# Fitting a minibinder to a lipocalin-like protein

The starting design was a 94-residue minibinder that laid one strand alongside a strand of its target, a lipocalin-like domain-containing protein from Flavobacterium caeni.

Target: MKKILLIALCALTFACSSSDDSSQPTVPNTPSETQHLSGRWNLSHKSVNGQIQAISDCEDQYNYYQFSADGGAIVGKFRMYQIGMTNYCEQSTTEGEYEIENGVMTYTKSSGYVSKYNVISANDLTIKLEMFYYTTNLGEVNVPQNERVIEICNKAE

Starting design: GKDIKDEMRDKIAALFENPEAFELIGVEQEDDGDDTVVTLTFHDLEDPDIDVEITVYLEDGYLQAIDIDIYDGGGVYEFNFMPQGNVEVTINLN

Predicted complex (target, then binder):
Amino acid sequence: MKKILLIALCALTFACSSSDDSSQPTVPNTPSETQHLSGRWNLSHKSVNGQIQAISDCEDQYNYYQFSADGGAIVGKFRMYQIGMTNYCEQSTTEGEYEIENGVMTYTKSSGYVSKYNVISANDLTIKLEMFYYTTNLGEVNVPQNERVIEICNKAE
Amino acid sequence: GKDIKDEMRDKIAALFENPEAFELIGVEQEDDGDDTVVTLTFHDLEDPDIDVEITVYLEDGYLQAIDIDIYDGGGVYEFNFMPQGNVEVTINLN
Repeated sequence: MKKILLIALCALTFACSSSDDSSQPTVPNTPSETQHLSGRWNLSHKSVNGQIQAISDCEDQYNYYQFSADGGAIVGKFRMYQIGMTNYCEQSTTEGEYEIENGVMTYTKSSGYVSKYNVISANDLTIKLEMFYYTTNLGEVNVPQNERVIEICNKAE
Repeated sequence: GKDIKDEMRDKIAALFENPEAFELIGVEQEDDGDDTVVTLTFHDLEDPDIDVEITVYLEDGYLQAIDIDIYDGGGVYEFNFMPQGNVEVTINLN
């Protein structure tokens, strides 16, 4: 059924062990944080500006982040797309490298495009990510705080 | 202009909305136990550089994925779709 080999995560030493997820940007991790968030993480919830947002069936069923211990990442995003009279989930999967420094995850895609996230919290069961910056073919986008999407993802079994 | 990948995506919609504008030029089916892969190839009669290849992946009659590859004479544009929920597919190739 599942083909994914789970390589044991050596350690998660994030300063996010504090329960400060109420409203603040991430507390920066200690300098020299080198831990990777190894594993597959499935989207559970979204919020914007403190308000829970609906997620689509495609997002609920398929959206994920997958991080490897060697710094590789795969990010699956799915959107509804109608073909004929039937709805499907169109896959927009990217791959690349990630690194985390001072509570900020930088995801550099193989395409050269970059996304940056505040790692609001991370533990063995959940991660909470807030994208605040990304690039497109039209340039850089800095996301105002009241428009940032915060994603809560659960560790896949 | 419009992004070329978006123009190719419009061909997918066109094929399903107006199939008379396309000619079915290839049909292949491979079975491996409970897995079935059906590949349909269409030629765009209004834009003769375009071929659309639809590959349907089934497990025990249930849709697993649809891949659509659009060939424009110089390259290929790939689109990948997963089912929303359980979708049972019967393909009649007659």

All structures and changes in binding described here were computed from predicted interfaces, not measured.

On the binder's fifth strand, N80 and M82 formed backbone hydrogen bonds with target Q91 and C89. Between them, binder F81 nestled among target Y81, I83, Y88 and E90. From the binder's first helix, R9 made a salt bridge to target E90 and F16 rested on target I83, while L63 and I66 on its fourth strand covered target Y88.

## The fifth strand and the loop beyond it

The first mutant, P83M with Q84H, ranked lower than the starting baseline. Binder loop position 83 kept its backbone hydrogen bond to target Y62. The histidine, like the glutamine, hydrogen-bonded to target D57, and it also reached target M80 and Y88. The binder sat differently, however, and the new contacts did not explain the drop.

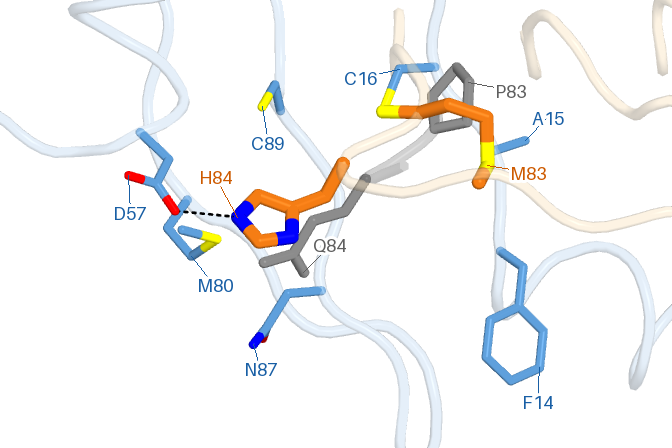
P83M and Q84H near target D57, M80 and N87, with old side chains gray, new ones orange and target residues blue. Each close-up shows one of several predicted models, with close polar atoms joined by dashes; the text follows the consensus of the predictions, so the two can differ.

P83A with G85T also reduced predicted binding. The backbone bond to target Y62 survived, but the threonine lost the glycine's faint contact with target Q61, and the pose shifted. Proline restricts a backbone and glycine allows unusual turns, so replacing both may have reshaped the loop.

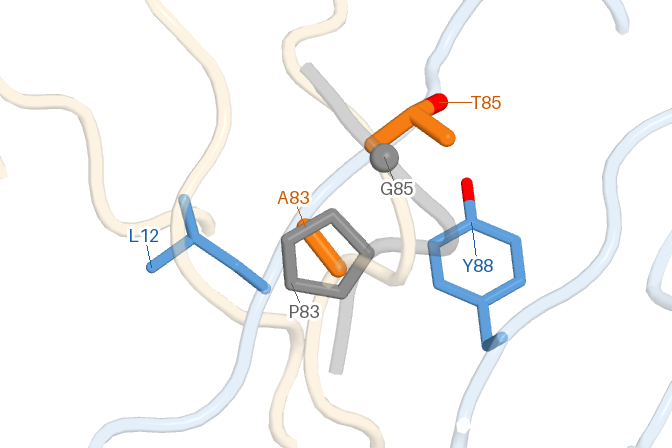
P83A and G85T with target L12 and Y88.

With I66M and Q84A, predicted affinity was higher, and this mutant became the baseline. The methionine still lay against target Y88. The alanine gave up the hydrogen bond to target D57 and settled against target N87 and Y88. As the binder shifted, its I12 met target I83 and its F42 met target I4. A smaller loop residue may have allowed a closer fit, though either mutation could be responsible.

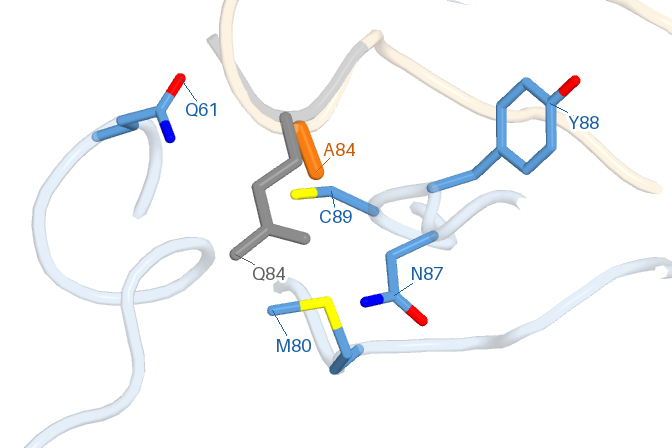
Q84A near target N87, Y88 and C89.

M82I with N92I ranked lower than the new baseline. Binder I82 retained the methionine's contacts with target Y62, F78 and C89, while binder I92 gained a backbone hydrogen bond to target L5 and touched target I7. Nothing in these contacts accounted for the decline, although a branched isoleucine might fit the two rings less comfortably than a flexible methionine.

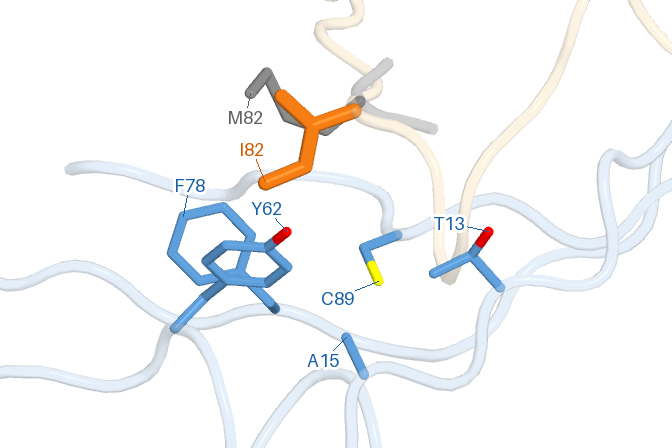
M82I beside target Y62, F78 and C89.

## The helix and strand around target Y81 and I83

Predicted binding improved with I12W and V87L, and both were carried forward. On the binder's helix, isoleucine had reached only target I83, whereas tryptophan spanned target Y81 and I83. In the loop, valine had merely grazed target residues 7 to 11, whereas leucine sat against target L9, T86 and Y88. Both larger side chains plausibly buried more nonpolar surface, but their contributions were not separated.

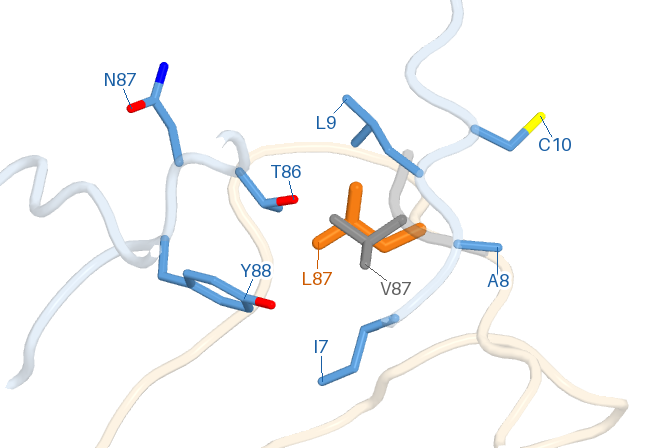
V87L among target L9, T86 and Y88.

N80T with N86D left predicted binding essentially unchanged, so the baseline stayed. The threonine kept the backbone bond to target Q91 and added some packing there. The aspartate lost the asparagine's marginal contact with target C10 and A11. Backbone bonds need no particular side chain, which may explain why this one persisted.

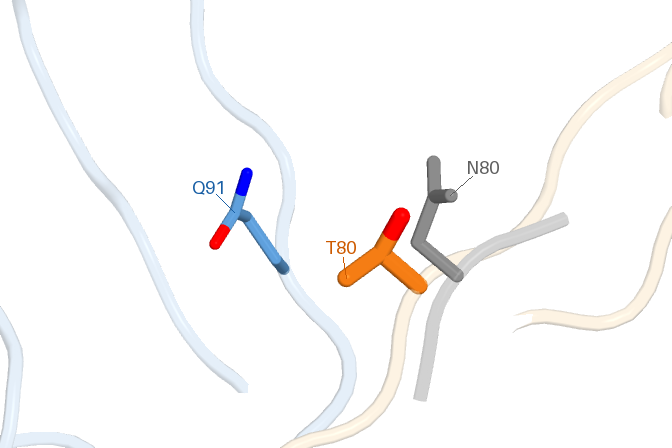
N80T next to target Q91.

For F16Y with F79Y, predicted affinity was much lower. Binder Y16 touched target I83 and G84, and position 79 still only brushed target E90. But the pose moved, separating binder F81 from target I83 and binder L87 from target Y88. The added hydroxyls may have disturbed a largely nonpolar fit.

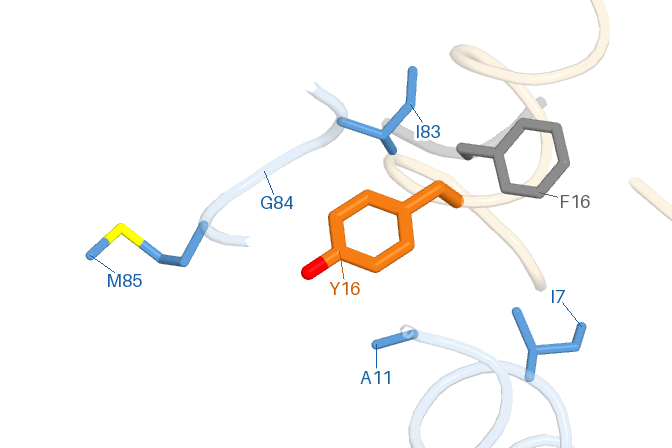
F16Y near target I83, G84 and M85.

F81W with L87V ranked far lower, and the binder could no longer be placed reliably. The baseline's F81 had fitted among four target side chains, and its L87 had shared target Y88 with it. Earlier designs docked with valine at 87, so an oversized tryptophan seems the likelier cause.

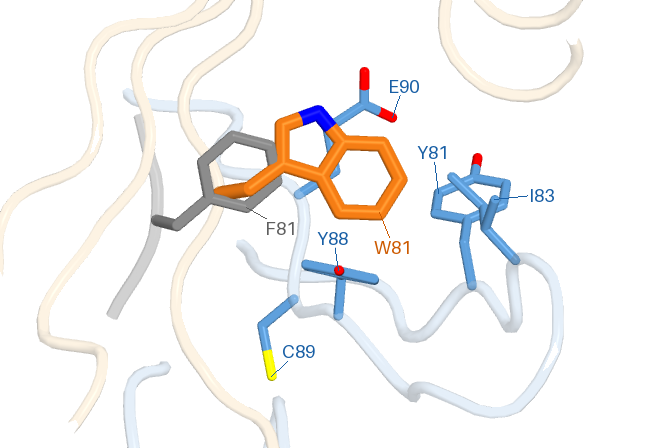
F81W with target Y81, I83, Y88 and E90.

M82Q with N94V sharply reduced predicted binding, again leaving the docking uncertain. Binder N94 had only skimmed target K2 and K3, but M82 had lain against the rings of target Y62 and F78. Glutamine is similar in length, yet its polar amide probably suits that aromatic surface poorly.

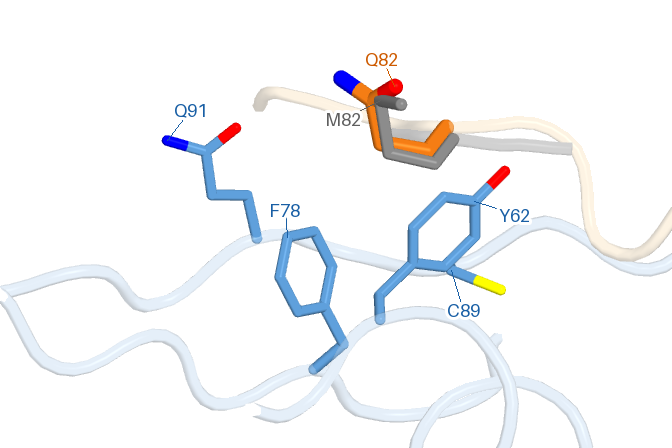
M82Q with target Y62, F78 and C89.

Predicted affinity was far lower for R9K with P19D, and no dependable arrangement emerged. Despite the nearby positive charge of target R79, binder R9 had both leaned on target Y81 and paired with target E90. Lysine keeps the charge but lacks arginine's flat tip, which may matter against a ring. Losing binder P19, a loop proline close to target I4, could also have contributed.

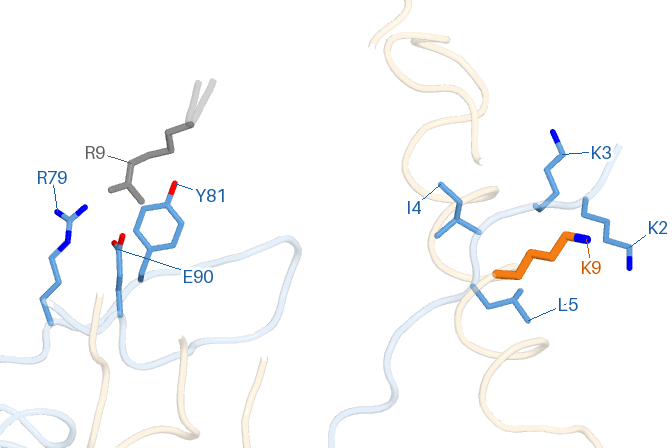
R9K overlaid on the earlier pose, near target R79, Y81 and E90.

I68T with F81I also ranked far lower, with no trustworthy placement. Binder I68 had made only glancing contact with target I83, whereas F81 had been central. Both replacements removed nonpolar bulk, perhaps leaving this patch underfilled.

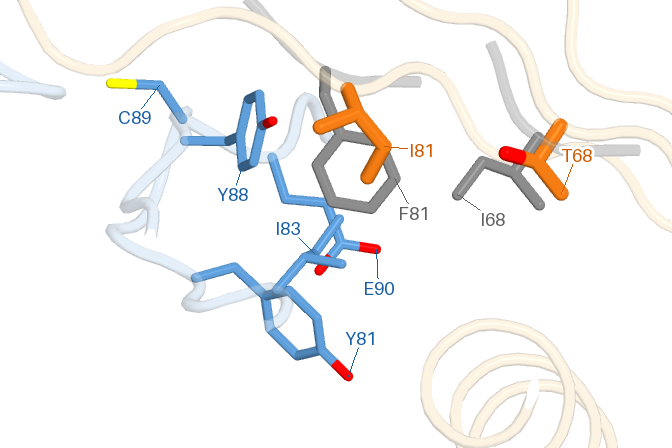
I68T and F81I overlaid on the earlier pose, with target Y81, I83 and Y88.

Pairing R9F with F81I greatly reduced predicted binding as well. The complex was too uncertain for new contacts to be read. Both original residues had touched target Y81 and E90, and phenylalanine cannot reproduce the arginine's salt bridge.

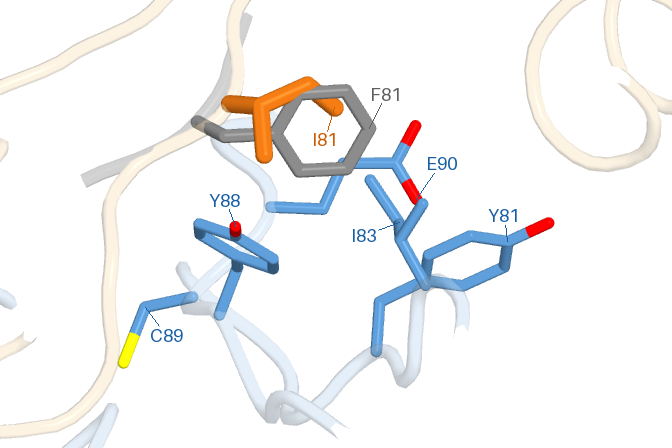
F81I overlaid on the earlier pose, with target Y81, Y88 and E90.

R9S with F79L gave much lower predicted affinity and no settled binding position. Serine is short and uncharged, so it probably could not bridge target Y81 and E90. Binder F79 had scarcely met target E90, though it may have supported its own strand.

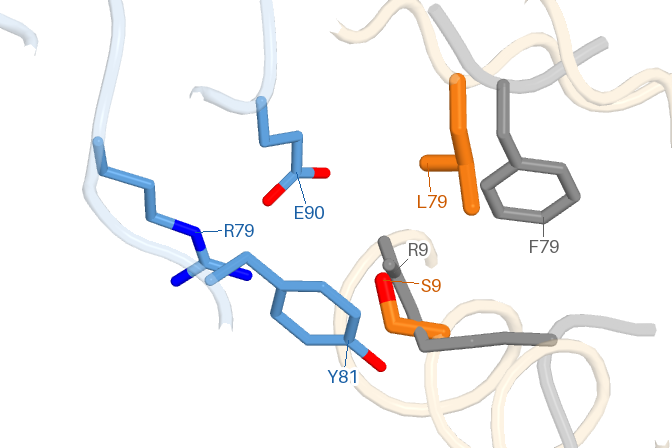
R9S and F79L near target R79, Y81 and E90.

## Around target Y88 and E90

L15F with F81Y ranked lower than the baseline. Binder position 15 had no lasting target contact before or after. The new tyrosine hydrogen-bonded to target E90 but lost target I83, and binder W12 parted from target Y81. The polar bond apparently did not repay the lost packing.

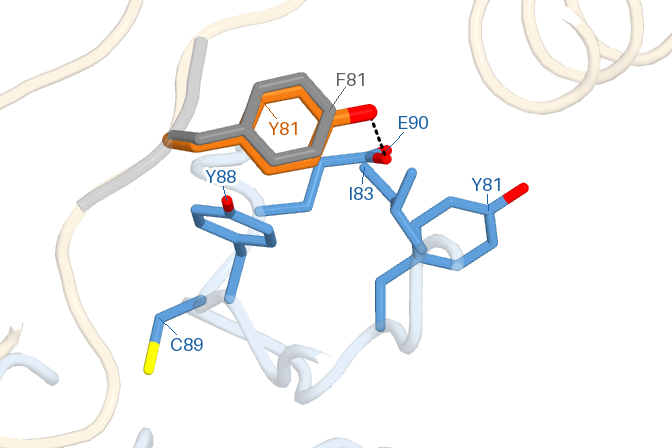
F81Y among target Y81, I83, Y88 and E90.

Predicted binding was strongly reduced by F42Y with L63A. The tyrosine lost the phenylalanine's contact with target I4, and the alanine no longer reached target Y88. The shifted binder gained hydrogen bonds to target Y81 and Q61, but its F81 left target Y81 and its A84 left target Y88. Once more, hydrogen bonds seemed a poor exchange for nonpolar contact.

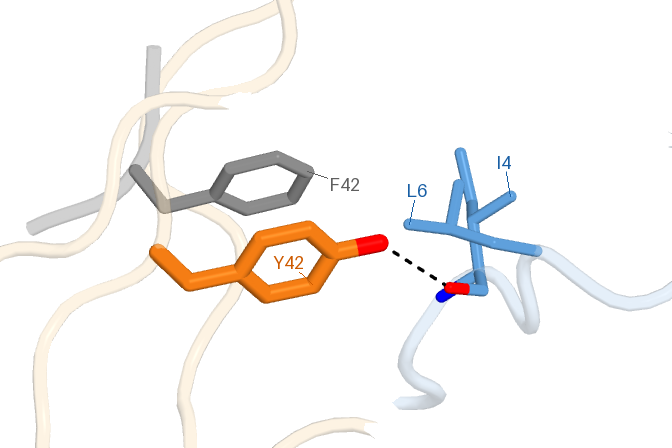
F42Y near target I4 and L6.

F79N with F81L ranked far lower, and its position on the target was unresolved. The mutations removed two rings from the binder's fifth strand, both previously near target E90. Leucine is hydrophobic, but it may lack the breadth to span target Y81, I83 and Y88.

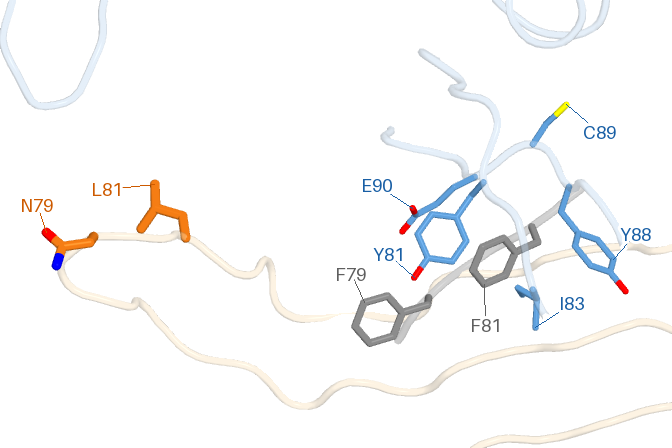
F79N and F81L overlaid on the earlier pose, with target Y81, Y88 and E90.

With W12F and N80R, predicted affinity was much lower. The phenylalanine still touched target Y81 and I83, and the arginine lay along target Q91 with the backbone bond intact. The pose shifted and binder A84 lost target Y88, but these modest changes did not fully explain so large a drop.

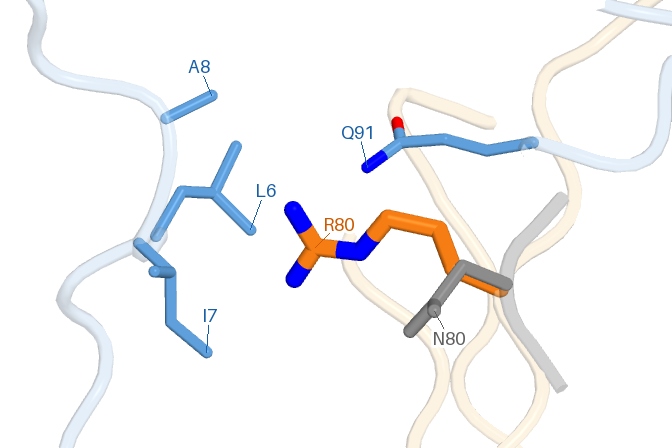
N80R with target Q91, L6, I7 and A8.

F81I with L93A reduced predicted binding steeply. The isoleucine reached target Y88 and E90 but missed target Y81 and I83, and binder L63 slipped off target Y88. Binder position 93 lost only a faint contact with target K3, which points to the missing ring as the likelier cause.

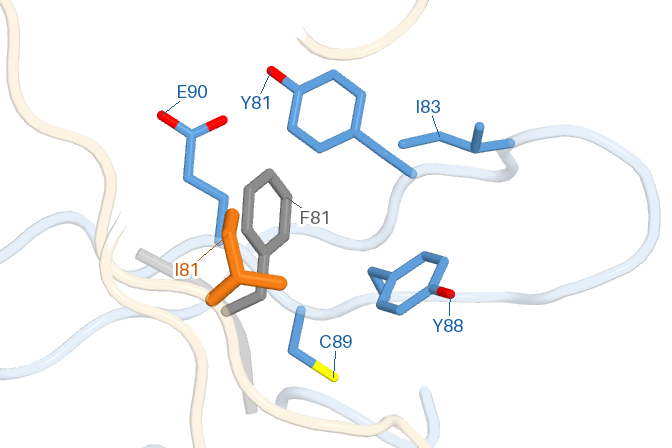
F81I among target Y81, I83, Y88 and E90.

## What this surface wants

The best design carried I12W, I66M, Q84A and V87L, and it ranked far higher than the start.

Final design: GKDIKDEMRDKWAALFENPEAFELIGVEQEDDGDDTVVTLTFHDLEDPDIDVEITVYLEDGYLQAMDIDIYDGGGVYEFNFMPAGNLEVTINLN

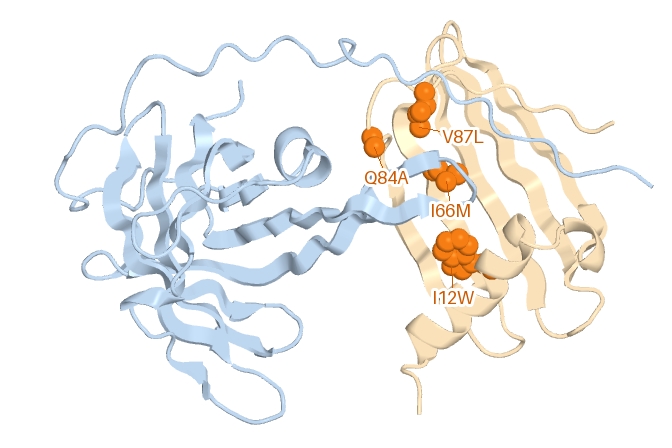
The final complex, with the target pale blue, the binder pale orange and the side chains changed from the start as orange spheres.

The predictions favored a binder that pairs its backbone with target C89 and Q91 and surrounds target Y81, I83 and Y88 with nonpolar side chains. At the center, they preferred phenylalanine at binder position 81, flexible methionine at 82 against target Y62 and F78, and arginine at 9 to engage both target Y81 and E90.

Around that core, the favored binder had W12 and F16 over target I83, F42 against target I4, and L63, M66, a small A84 and L87 around target Y88. Mutations always came in pairs, so each single-position preference is an inference.

The predictions argued against a smaller, larger or more polar residue at binder position 81, against replacing its R9 or M82, and against adding hydroxyls to its interface phenylalanines. Extra hydrogen bonds were no guarantee of a higher rank, especially when the binder lost packing on target Y81, I83 or Y88.